A tryptophan in a surface loop is the most distinctive residue of this site on the sulfur relay protein TusB/DsrH from Pasteurellaceae. The site also takes in a helix and the target's C-terminal strand, and the design facing it is a 69-residue minibinder.

Target sequence: MLYTFSESHYSQTELENYFSQITPNDAVVLWQSAVILAVKYPQLLSQYAQQIYLLEIDIQARGLTEIIQTTLPTIKQLTLSQFVALTEQYYPQLAL

Starting binder sequence: SKIYVLDDPDVARELLKILKQILKVKEDPSEENKKKLDDLIDSFIEEQKDAKKRNLEYAFYLMSTIYNQ

Backbone model:
């Protein structure tokens, strides 16, 4: 399954409810405003870092590059082309 | 609280073709590439007209969002 988040208005509990369902065959993409969740809940994202991708252009557009490198150094970032390629690898897909 | 779901493999396959063409238009916005994108979208609408509404909503949401990135 692919979970895509585009908004930042989730509580930690709401995210934990989605993330607790993640299997090794699942992935999470945070893009657009949802990249702010990595600033709001870095410890939660760290617990699932192997399954989480951030869209690079959304991090750069918000000036978050250094804070993400400092607080989540192992979290993966995608180009837009890599995001499109990722959508081929996971099924079904959810936009949240 | 609307959740968009893509659980139709035919919609997913055809959506991917469109997303790849969107990336091509973003790199090279020639009239040829834009026309190809329009043709792919028109074919998608006709071929998937009977697909479940939530799958079509997901597809158009993702097309629009990636196009405007």
């Amino acid at each position: 399954m692919l979970y895509t988040f585009s908004e930042s208005h989730y509580s930690q509990t709401e995210l934990e409810n989605y993330f607790s369902q993640i299997t090794p065959n699942d992935a999470v993409v945070l893009w657009q405003s949802a990249v702010i969740l990595a600033v709001k809940y870095p410890q939660l994202l760290s617990q699932y870092a192997q399954q989480i991708y951030l869209l690079e252009i959304d991090i750069q557009a918000r000036g978050l590059t250094e804070i993400i490198q400092t607080t989540l150094p192992t979290i993966k970032q995608l180009t837009l082309s890599q995001f499109v390629a990722l959508t081929e690898q996971y099924y079904p897909q959810l936009a949240l | 609280s609307k959740i968009y779901v893509l659980d139709d493999p035919d919609v997913a396959r055809e959506l991917l073709k469109i997303l790849k063409q969107i990336l091509k238009v973003k790199e090279d916005p020639s009239e040829e590439n834009k026309k190809k994108l329009d043709d792919l979208i028109d074919s998608f609408i006709e071929e998937q007209k009977d697909a479940k509404k939530r799958n079509l909503e997901y597809a158009f949401y993702l097309m629009s969002t990636i196009y405007n990135q």

Every structure and every effect on binding described here is computed rather than measured. Each mutant carries one swap and is compared with the incumbent, the best design up to that point.

## Tyr4 to Asn

Tyr4 sits in the binder's short strand, where it shares a backbone hydrogen bond with target Ala95 and rests against that residue. Swapping it for Asn is predicted to be very harmful. The mutant finds no reliable placement on the target. Asn has the same backbone groups, so the likely cause lies in its side chain, which offers less packing surface and is less inclined to form a strand.

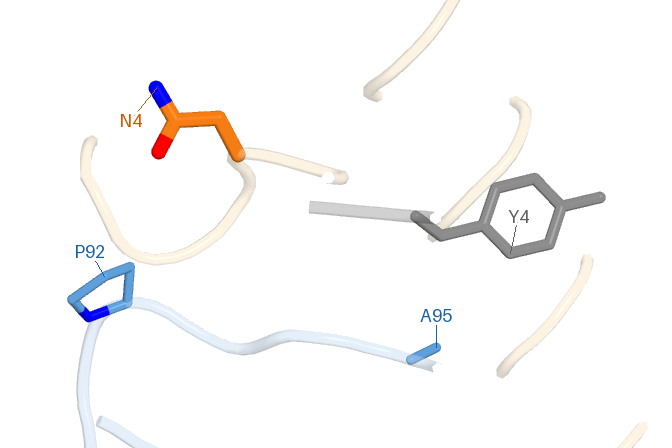
Tyr4 to Asn, overlaid on the incumbent's pose, with the old side chain in gray, the new one in orange and target Pro92 and Ala95 in blue. Only one of the repeated predictions is pictured each time, with dashes for its possible hydrogen bonds; a bond that most other predictions lack is treated as absent in the text.

## Ala12 to His

Ala12, in the binder's first helix, makes no consistent contact with the target. With His in its place, the mutant is predicted to bind more tightly, and it becomes the incumbent. His12 lies against target Tyr91 and forms hydrogen bonds with target Gln93 and the backbone of target Thr87. The imidazole probably spans a gap that a methyl group cannot, bringing a flat ring and polar nitrogens to a patch that can use both.

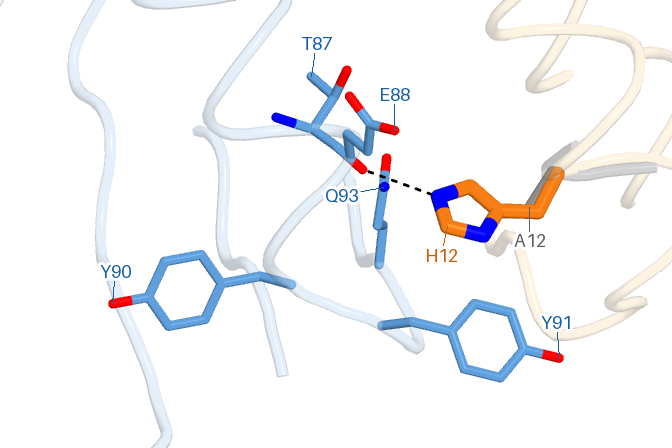
Ala12 to His, with target Thr87, Glu88, Tyr90, Tyr91 and Gln93.

## Thr65 to Ala

This swap puts Ala in the binder's third helix in place of Thr65, which touches target Trp31 and Gln32. The result is a predicted gain, and Ala65 is carried forward with His12. The smaller residue keeps only the Trp31 contact. Nearby, binder Gln69 picks up target Leu55, while binder Leu62 loses target Phe83. Ala favors a helix more than Thr does, and it may also let this one settle more comfortably against the indole.

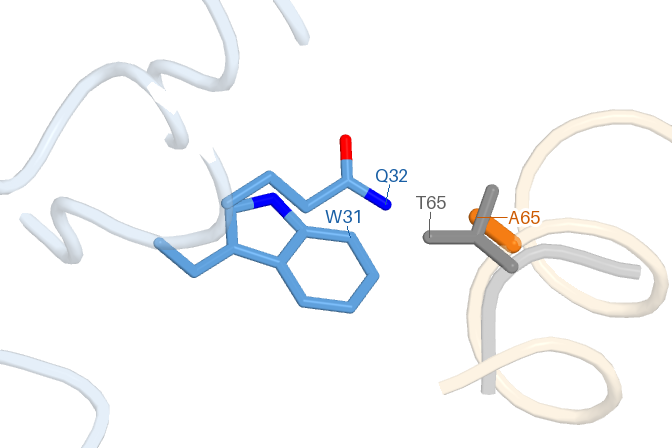
Thr65 to Ala, beside target Trp31 and Gln32.

## Ile66 to His

Binder Ile66, also in the third helix, contacts target Trp31 and Leu80. Replacing it with His is predicted to diminish binding sharply. His66 touches target Trp31 and Phe83 but no longer Leu80, and binder Pro9, His12 and Gln69 part from target Tyr91, Glu88 and Leu55, respectively. A polar ring seems a poor match for this hydrophobic patch, and the distant losses suggest that the whole binder shifts.

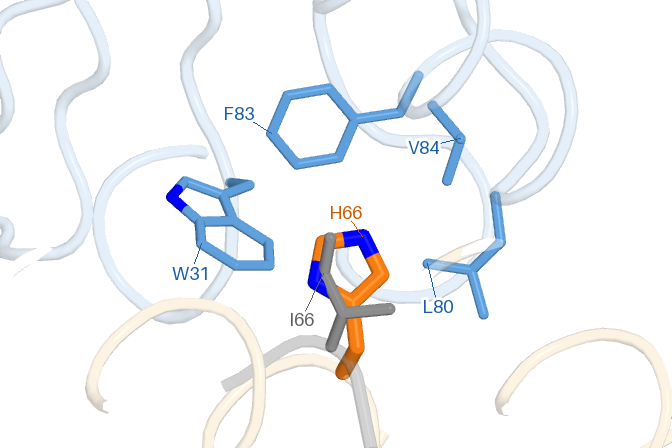
Ile66 to His, among target Trp31, Leu80, Phe83 and Val84.

## Tyr58 to Val

Tyr58 reaches from the binder's third helix to the target strand, lying against Gln93 and Ala95 and hydrogen bonding to Gln93. The swap to Val brings a large predicted loss. Val58 retains only Ala95, and binder Tyr4, Leu6 and Pro9 lose their packing against the target, although binder Tyr61 gains contacts with target Trp31 and Gln32. The long aromatic side chain probably braces the neighboring strand pairing in a way that Val, short and without a hydroxyl, cannot.

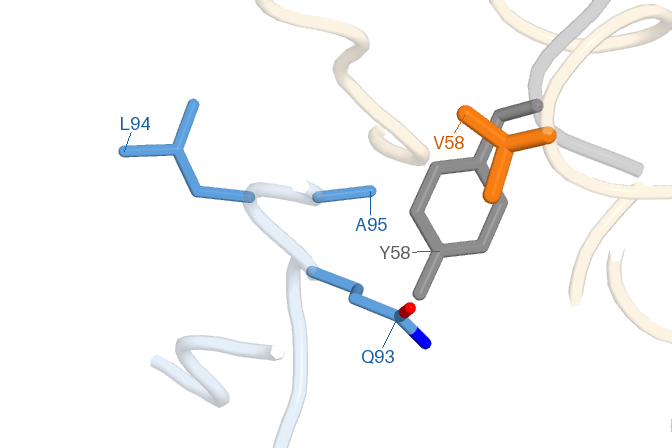
Tyr58 to Val, with target Gln93, Leu94 and Ala95.

## Ile3 to Trp

Ile3 lies just ahead of the binder's strand, against target Leu94 and Leu96. The Trp mutant is predicted to bind more weakly. Trp3 keeps the Leu96 contact, but both it and binder Val5 are now out of touch with Leu94. The indole may be too bulky to nest between the target's leucines as an aliphatic side chain does.

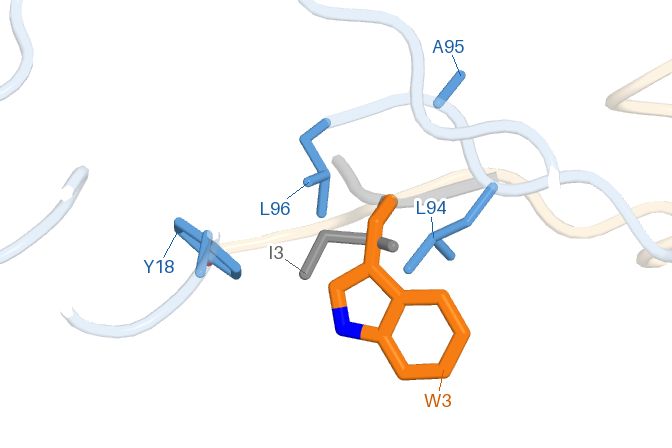
Ile3 to Trp, near target Tyr18, Leu94, Ala95 and Leu96.

## Leu62 to Met

In the incumbent, Leu62 of the third helix leans on target Trp31. Changing it to Met is predicted to boost binding greatly, and the new incumbent carries His12, Met62 and Ala65. Met62 has the same partner, so the contacts alone do not explain the gain. One possibility is that its flexible, unbranched chain and polarizable sulfur fit the indole better than the forked end of Leu does.

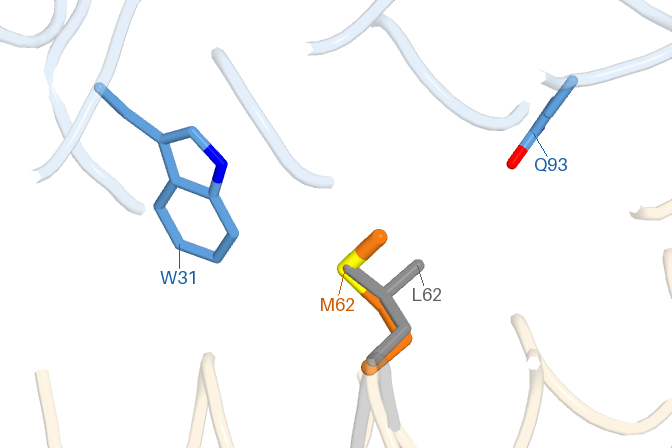
Leu62 to Met, with target Trp31 and Gln93.

## Ile66 to Arg

Binder Ile66 now sits among target Trp31, Leu80, Phe83 and Val84. An Arg at this position is predicted to be very harmful. No dependable model of the complex emerges, so there are no new contacts to interpret. The likely difficulty is the cost of burying a long, charged side chain among nonpolar residues with no opposite charge to meet it.

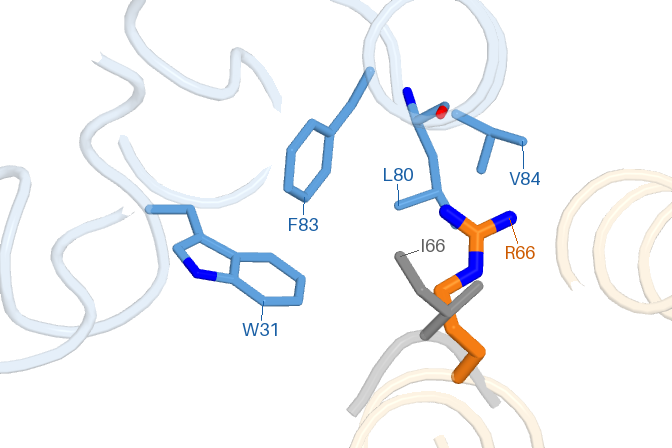
Ile66 to Arg, superimposed on the incumbent's pose, with target Trp31, Leu80, Phe83 and Val84.

## His12 to Ser

Binder His12 hydrogen bonds to target Gln93 and the Thr87 backbone, and it touches target Glu88 and Tyr91. With Ser instead, the design is predicted to bind far more weakly. Its position on the target becomes uncertain, and Ser is presumably too short to reach the partners of His. That is only a partial explanation, since the starting design has a defined pose with Ala here. The lower helix propensity of Ser may add to the cost.

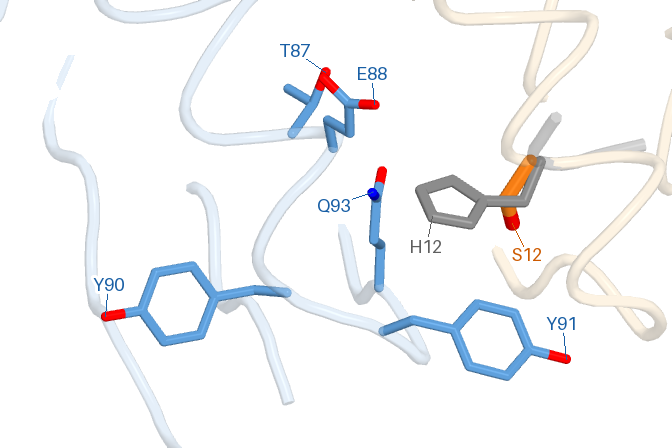
His12 to Ser, overlaid on the incumbent's pose, with target Thr87, Glu88, Tyr90, Tyr91 and Gln93.

## Ile3 to Val

This swap shortens binder Ile3, the neighbor of target Leu94 and Leu96, by one carbon to Val. It is predicted to be harmless but of no clear benefit, so the incumbent keeps Ile. Val3 still reaches both leucines. Taken with the Trp mutant, this suggests that the position suits a compact, branched aliphatic side chain and allows a little latitude in length.

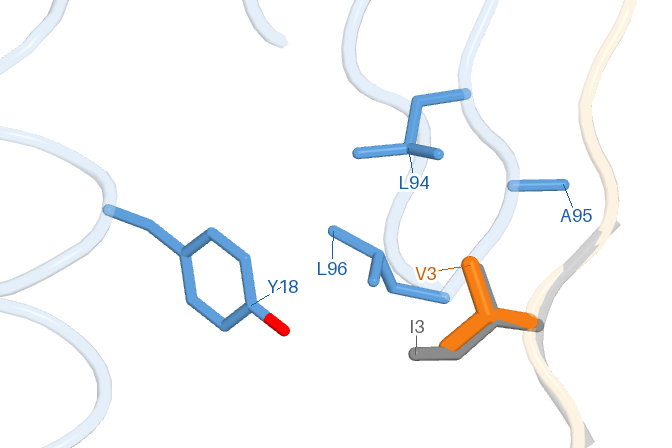
Ile3 to Val, near target Tyr18, Leu94, Ala95 and Leu96.

## Ile66 to Tyr

Here Tyr replaces binder Ile66 in the patch formed by target Trp31, Leu80, Phe83 and Val84. The predicted loss is large. Tyr66 touches the same residues, and binder Leu16 and Lys20 gain contacts with target Thr87 and Val84, respectively. However, binder Pro9 leaves target Tyr91 and binder Gln69 leaves target Leu55, as in the His66 mutant. A rigid ring may push the binder out of position, which implies that shape matters here as well as hydrophobicity.

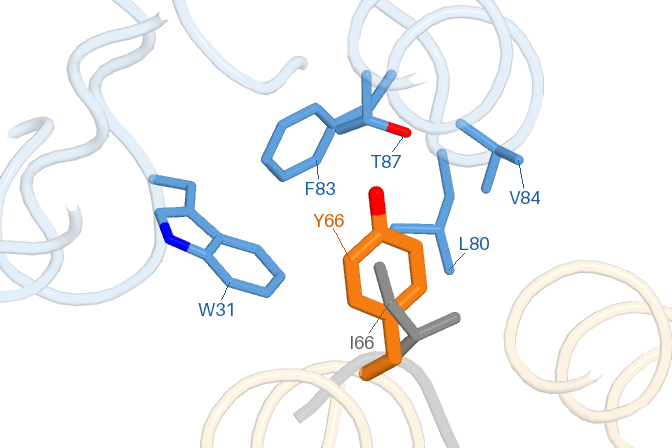
Ile66 to Tyr, among target Trp31, Leu80, Phe83, Val84 and Thr87.

## Gln69 to Asn

Gln69, the binder's C-terminal residue, hydrogen bonds to target Asp58 and lies against target Trp31, Leu55, Ile57 and Leu80. Shortening it to Asn is predicted to diminish binding. Of these contacts, only the one with Trp31 survives. Both side chains end in an amide, so reach is the likely difference: the extra methylene of Gln carries that group past the nonpolar residues to Asp58.

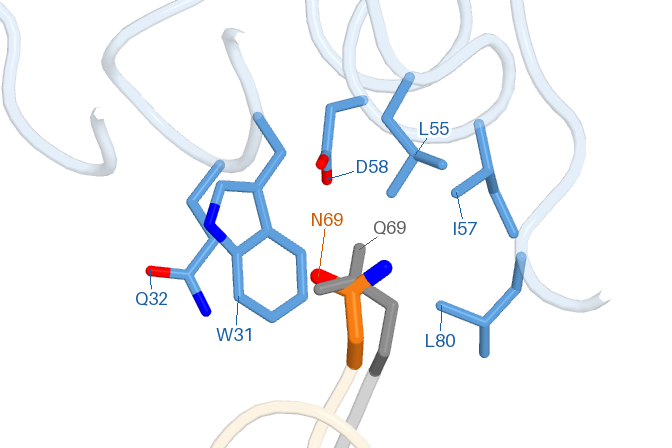
Gln69 to Asn, with target Trp31, Gln32, Leu55, Ile57, Asp58 and Leu80.

## Tyr61 to Glu

Tyr61, in the binder's third helix, forms a hydrogen bond with target Ser6 and touches target Ala95. The Glu mutant is predicted to bind much more weakly. Glu61 has no lasting contact with the target. Binder Pro9 also loses target Tyr91, and binder Gln69 loses target Trp31 and Leu55, although binder Met62 gains target Phe83. A carboxylate probably prefers solvent to this surface, leaving empty the space that the phenol ring fills.

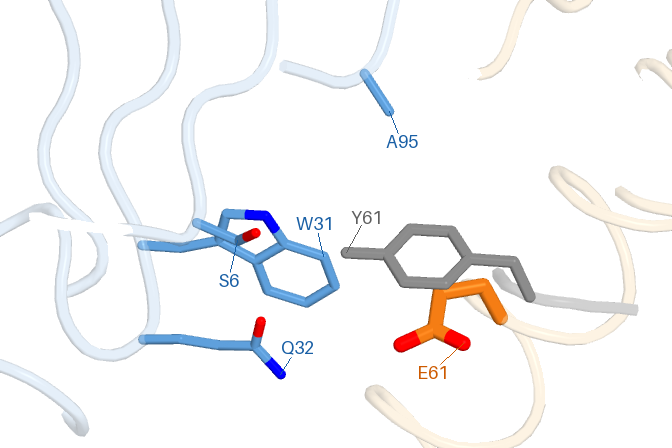
Tyr61 to Glu, with target Ser6, Trp31, Gln32 and Ala95.

## Asp8 to Phe

Asp8 lies in the loop leading into the binder's first helix and is linked to target Tyr91 by a backbone hydrogen bond. Swapping it for Phe is predicted to be harmful. The bond persists and the ring finds no new partner, so the contacts do not account for the result. Asp often stabilizes the start of a helix, and Phe may give up that role while exposing a hydrophobic group to water.

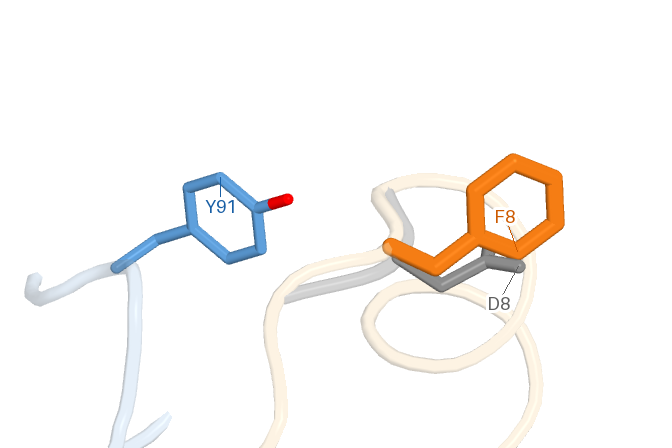
Asp8 to Phe, beside target Tyr91.

## Ser1 to Gly

Ser1, at the binder's N-terminus, only grazes target Glu7 and His9. With Gly there, predicted binding is essentially unchanged, and the incumbent stands. Gly1 keeps a faint contact with Glu7 alone. The end of the chain is probably mobile and contributes little with either residue.

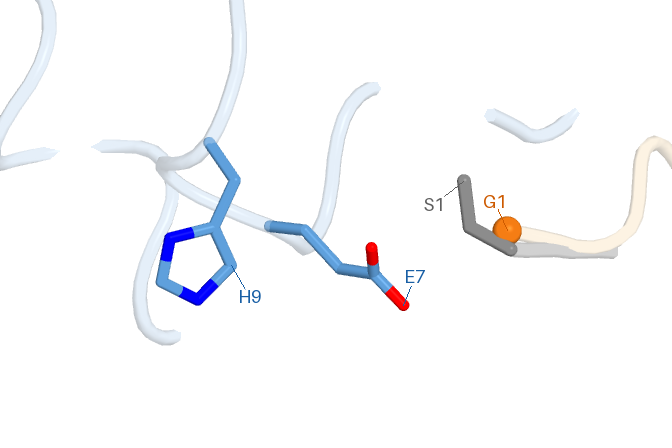
Ser1 to Gly, near target Glu7 and His9.

## His12 to Asn

This mutant puts Asn in place of binder His12, which bridges target Thr87, Glu88, Tyr91 and Gln93. The outcome is a large predicted loss. As with Ser, the binder cannot be placed on the target with any certainty. Asn can sometimes mimic the hydrogen bonding of His, but it is shorter, has no ring to lay against Tyr91 and is a poorer helix former than either His or Ala. Any of these differences could contribute.

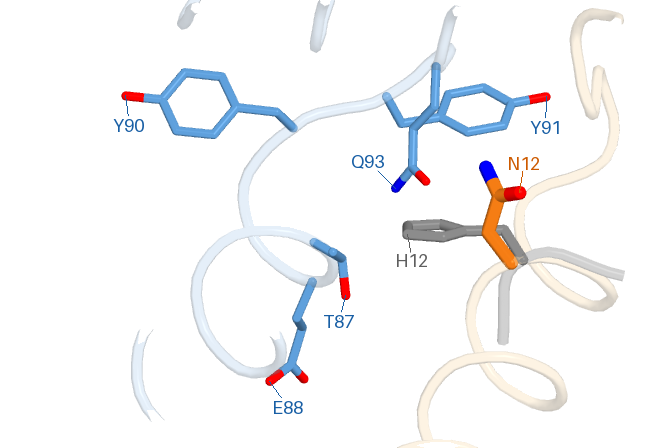
His12 to Asn, superimposed on the incumbent's pose, with target Thr87, Glu88, Tyr90, Tyr91 and Gln93.

## Leu6 to Lys

Leu6, in the binder's strand, pairs backbone to backbone with target Gln93 and also rests against it. The swap to Lys is predicted to diminish binding severely. The modelled complex loses its defined arrangement, as it does for the Tyr4 mutant in the same strand. Lys could in principle make the same backbone bond, so its charge probably disturbs the nonpolar packing that holds the strand in position.

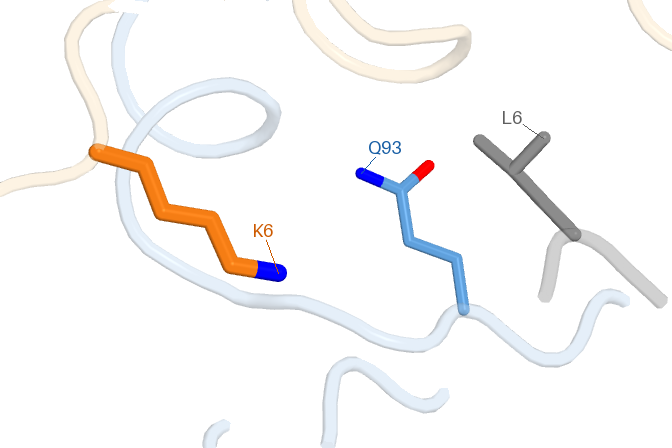
Leu6 to Lys, overlaid on the incumbent's pose, beside target Gln93.

## Asp7 to Leu

Asp7 follows the binder's strand and has a backbone hydrogen bond to target Tyr91. Leu at this position is predicted to be highly harmful. Leu7 pairs instead with the backbone of target Gln93, and binder Val5 takes over from Tyr4 as the backbone partner of target Ala95. Binder Tyr4 and Leu6 move against target Leu94 and Pro92, respectively, while binder Ile3 loses target Leu94 and Leu96. The strand has in effect slipped by one residue. Asp may help to end the strand and set its register, whereas Leu encourages the pairing to run on.

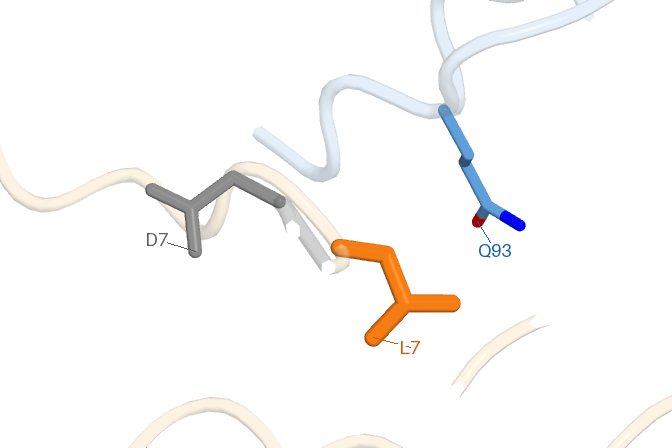
Asp7 to Leu, with the incumbent overlaid on the mutant's pose, beside target Gln93.

## Lys52 to Val

Lys52 sits in a binder loop ahead of the third helix and has no regular partner on the target. The Val mutant is predicted to bind more weakly and is not carried forward. Val52 is likewise out of contact, so the interface offers no explanation. A branched hydrophobic residue may simply suit this part of the binder's own fold less well than Lys.

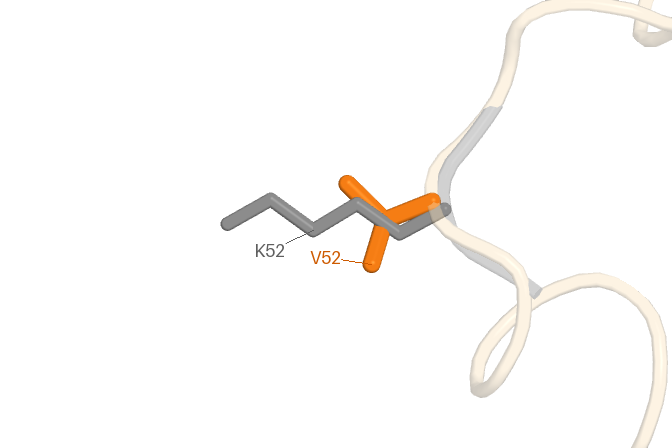
Lys52 to Val, with no target residue close enough to be drawn.

## The best design and what the target favors

The best design overall combines Ala12 to His, Thr65 to Ala and Leu62 to Met, and it is predicted to bind far more tightly than the starting design. Its interface is modelled with confidence and includes a salt bridge between binder Lys20 and target Glu88.

Final binder sequence: SKIYVLDDPDVHRELLKILKQILKVKEDPSEENKKKLDDLIDSFIEEQKDAKKRNLEYAFYMMSAIYNQ

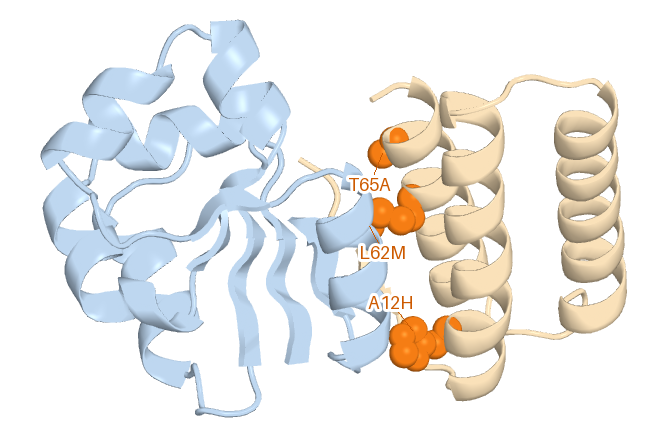
The whole final complex, with the target in pale blue, the binder in pale orange and the changed binder side chains His12, Met62 and Ala65 as orange spheres.

The predictions favor a binder that pairs a short strand with target Gln93 and Ala95 and supports that pairing with side chains. Binder Tyr4 and Leu6 supply the backbone bonds, Ile or Val at position 3 meets the target's leucines, and Asp is preferred at positions 7 and 8 over the hydrophobic residues tried. Tyrosines at binder positions 58 and 61 cover the target strand and hydrogen bond to target Gln93 and Ser6, respectively. At position 12 the preference is for His, which combines ring contact with target Tyr91 and hydrogen bonding to target Thr87 and Gln93. Binder Leu16, Leu19 and Leu23 line the target helix, although no mutant tests them.

Around target Trp31, the predictions favor nonpolar side chains of well-matched size: a flexible Met at binder position 62, a small Ala at 65 and a branched Ile at 66. Gln at 69 adds the length needed to reach target Asp58. They disfavor rings or charge at 66, bulk at 3, small polar residues at 4 or 12, charge at 6 or 61, shorter side chains at 58 or 69, and a swap that shifts the strand's register.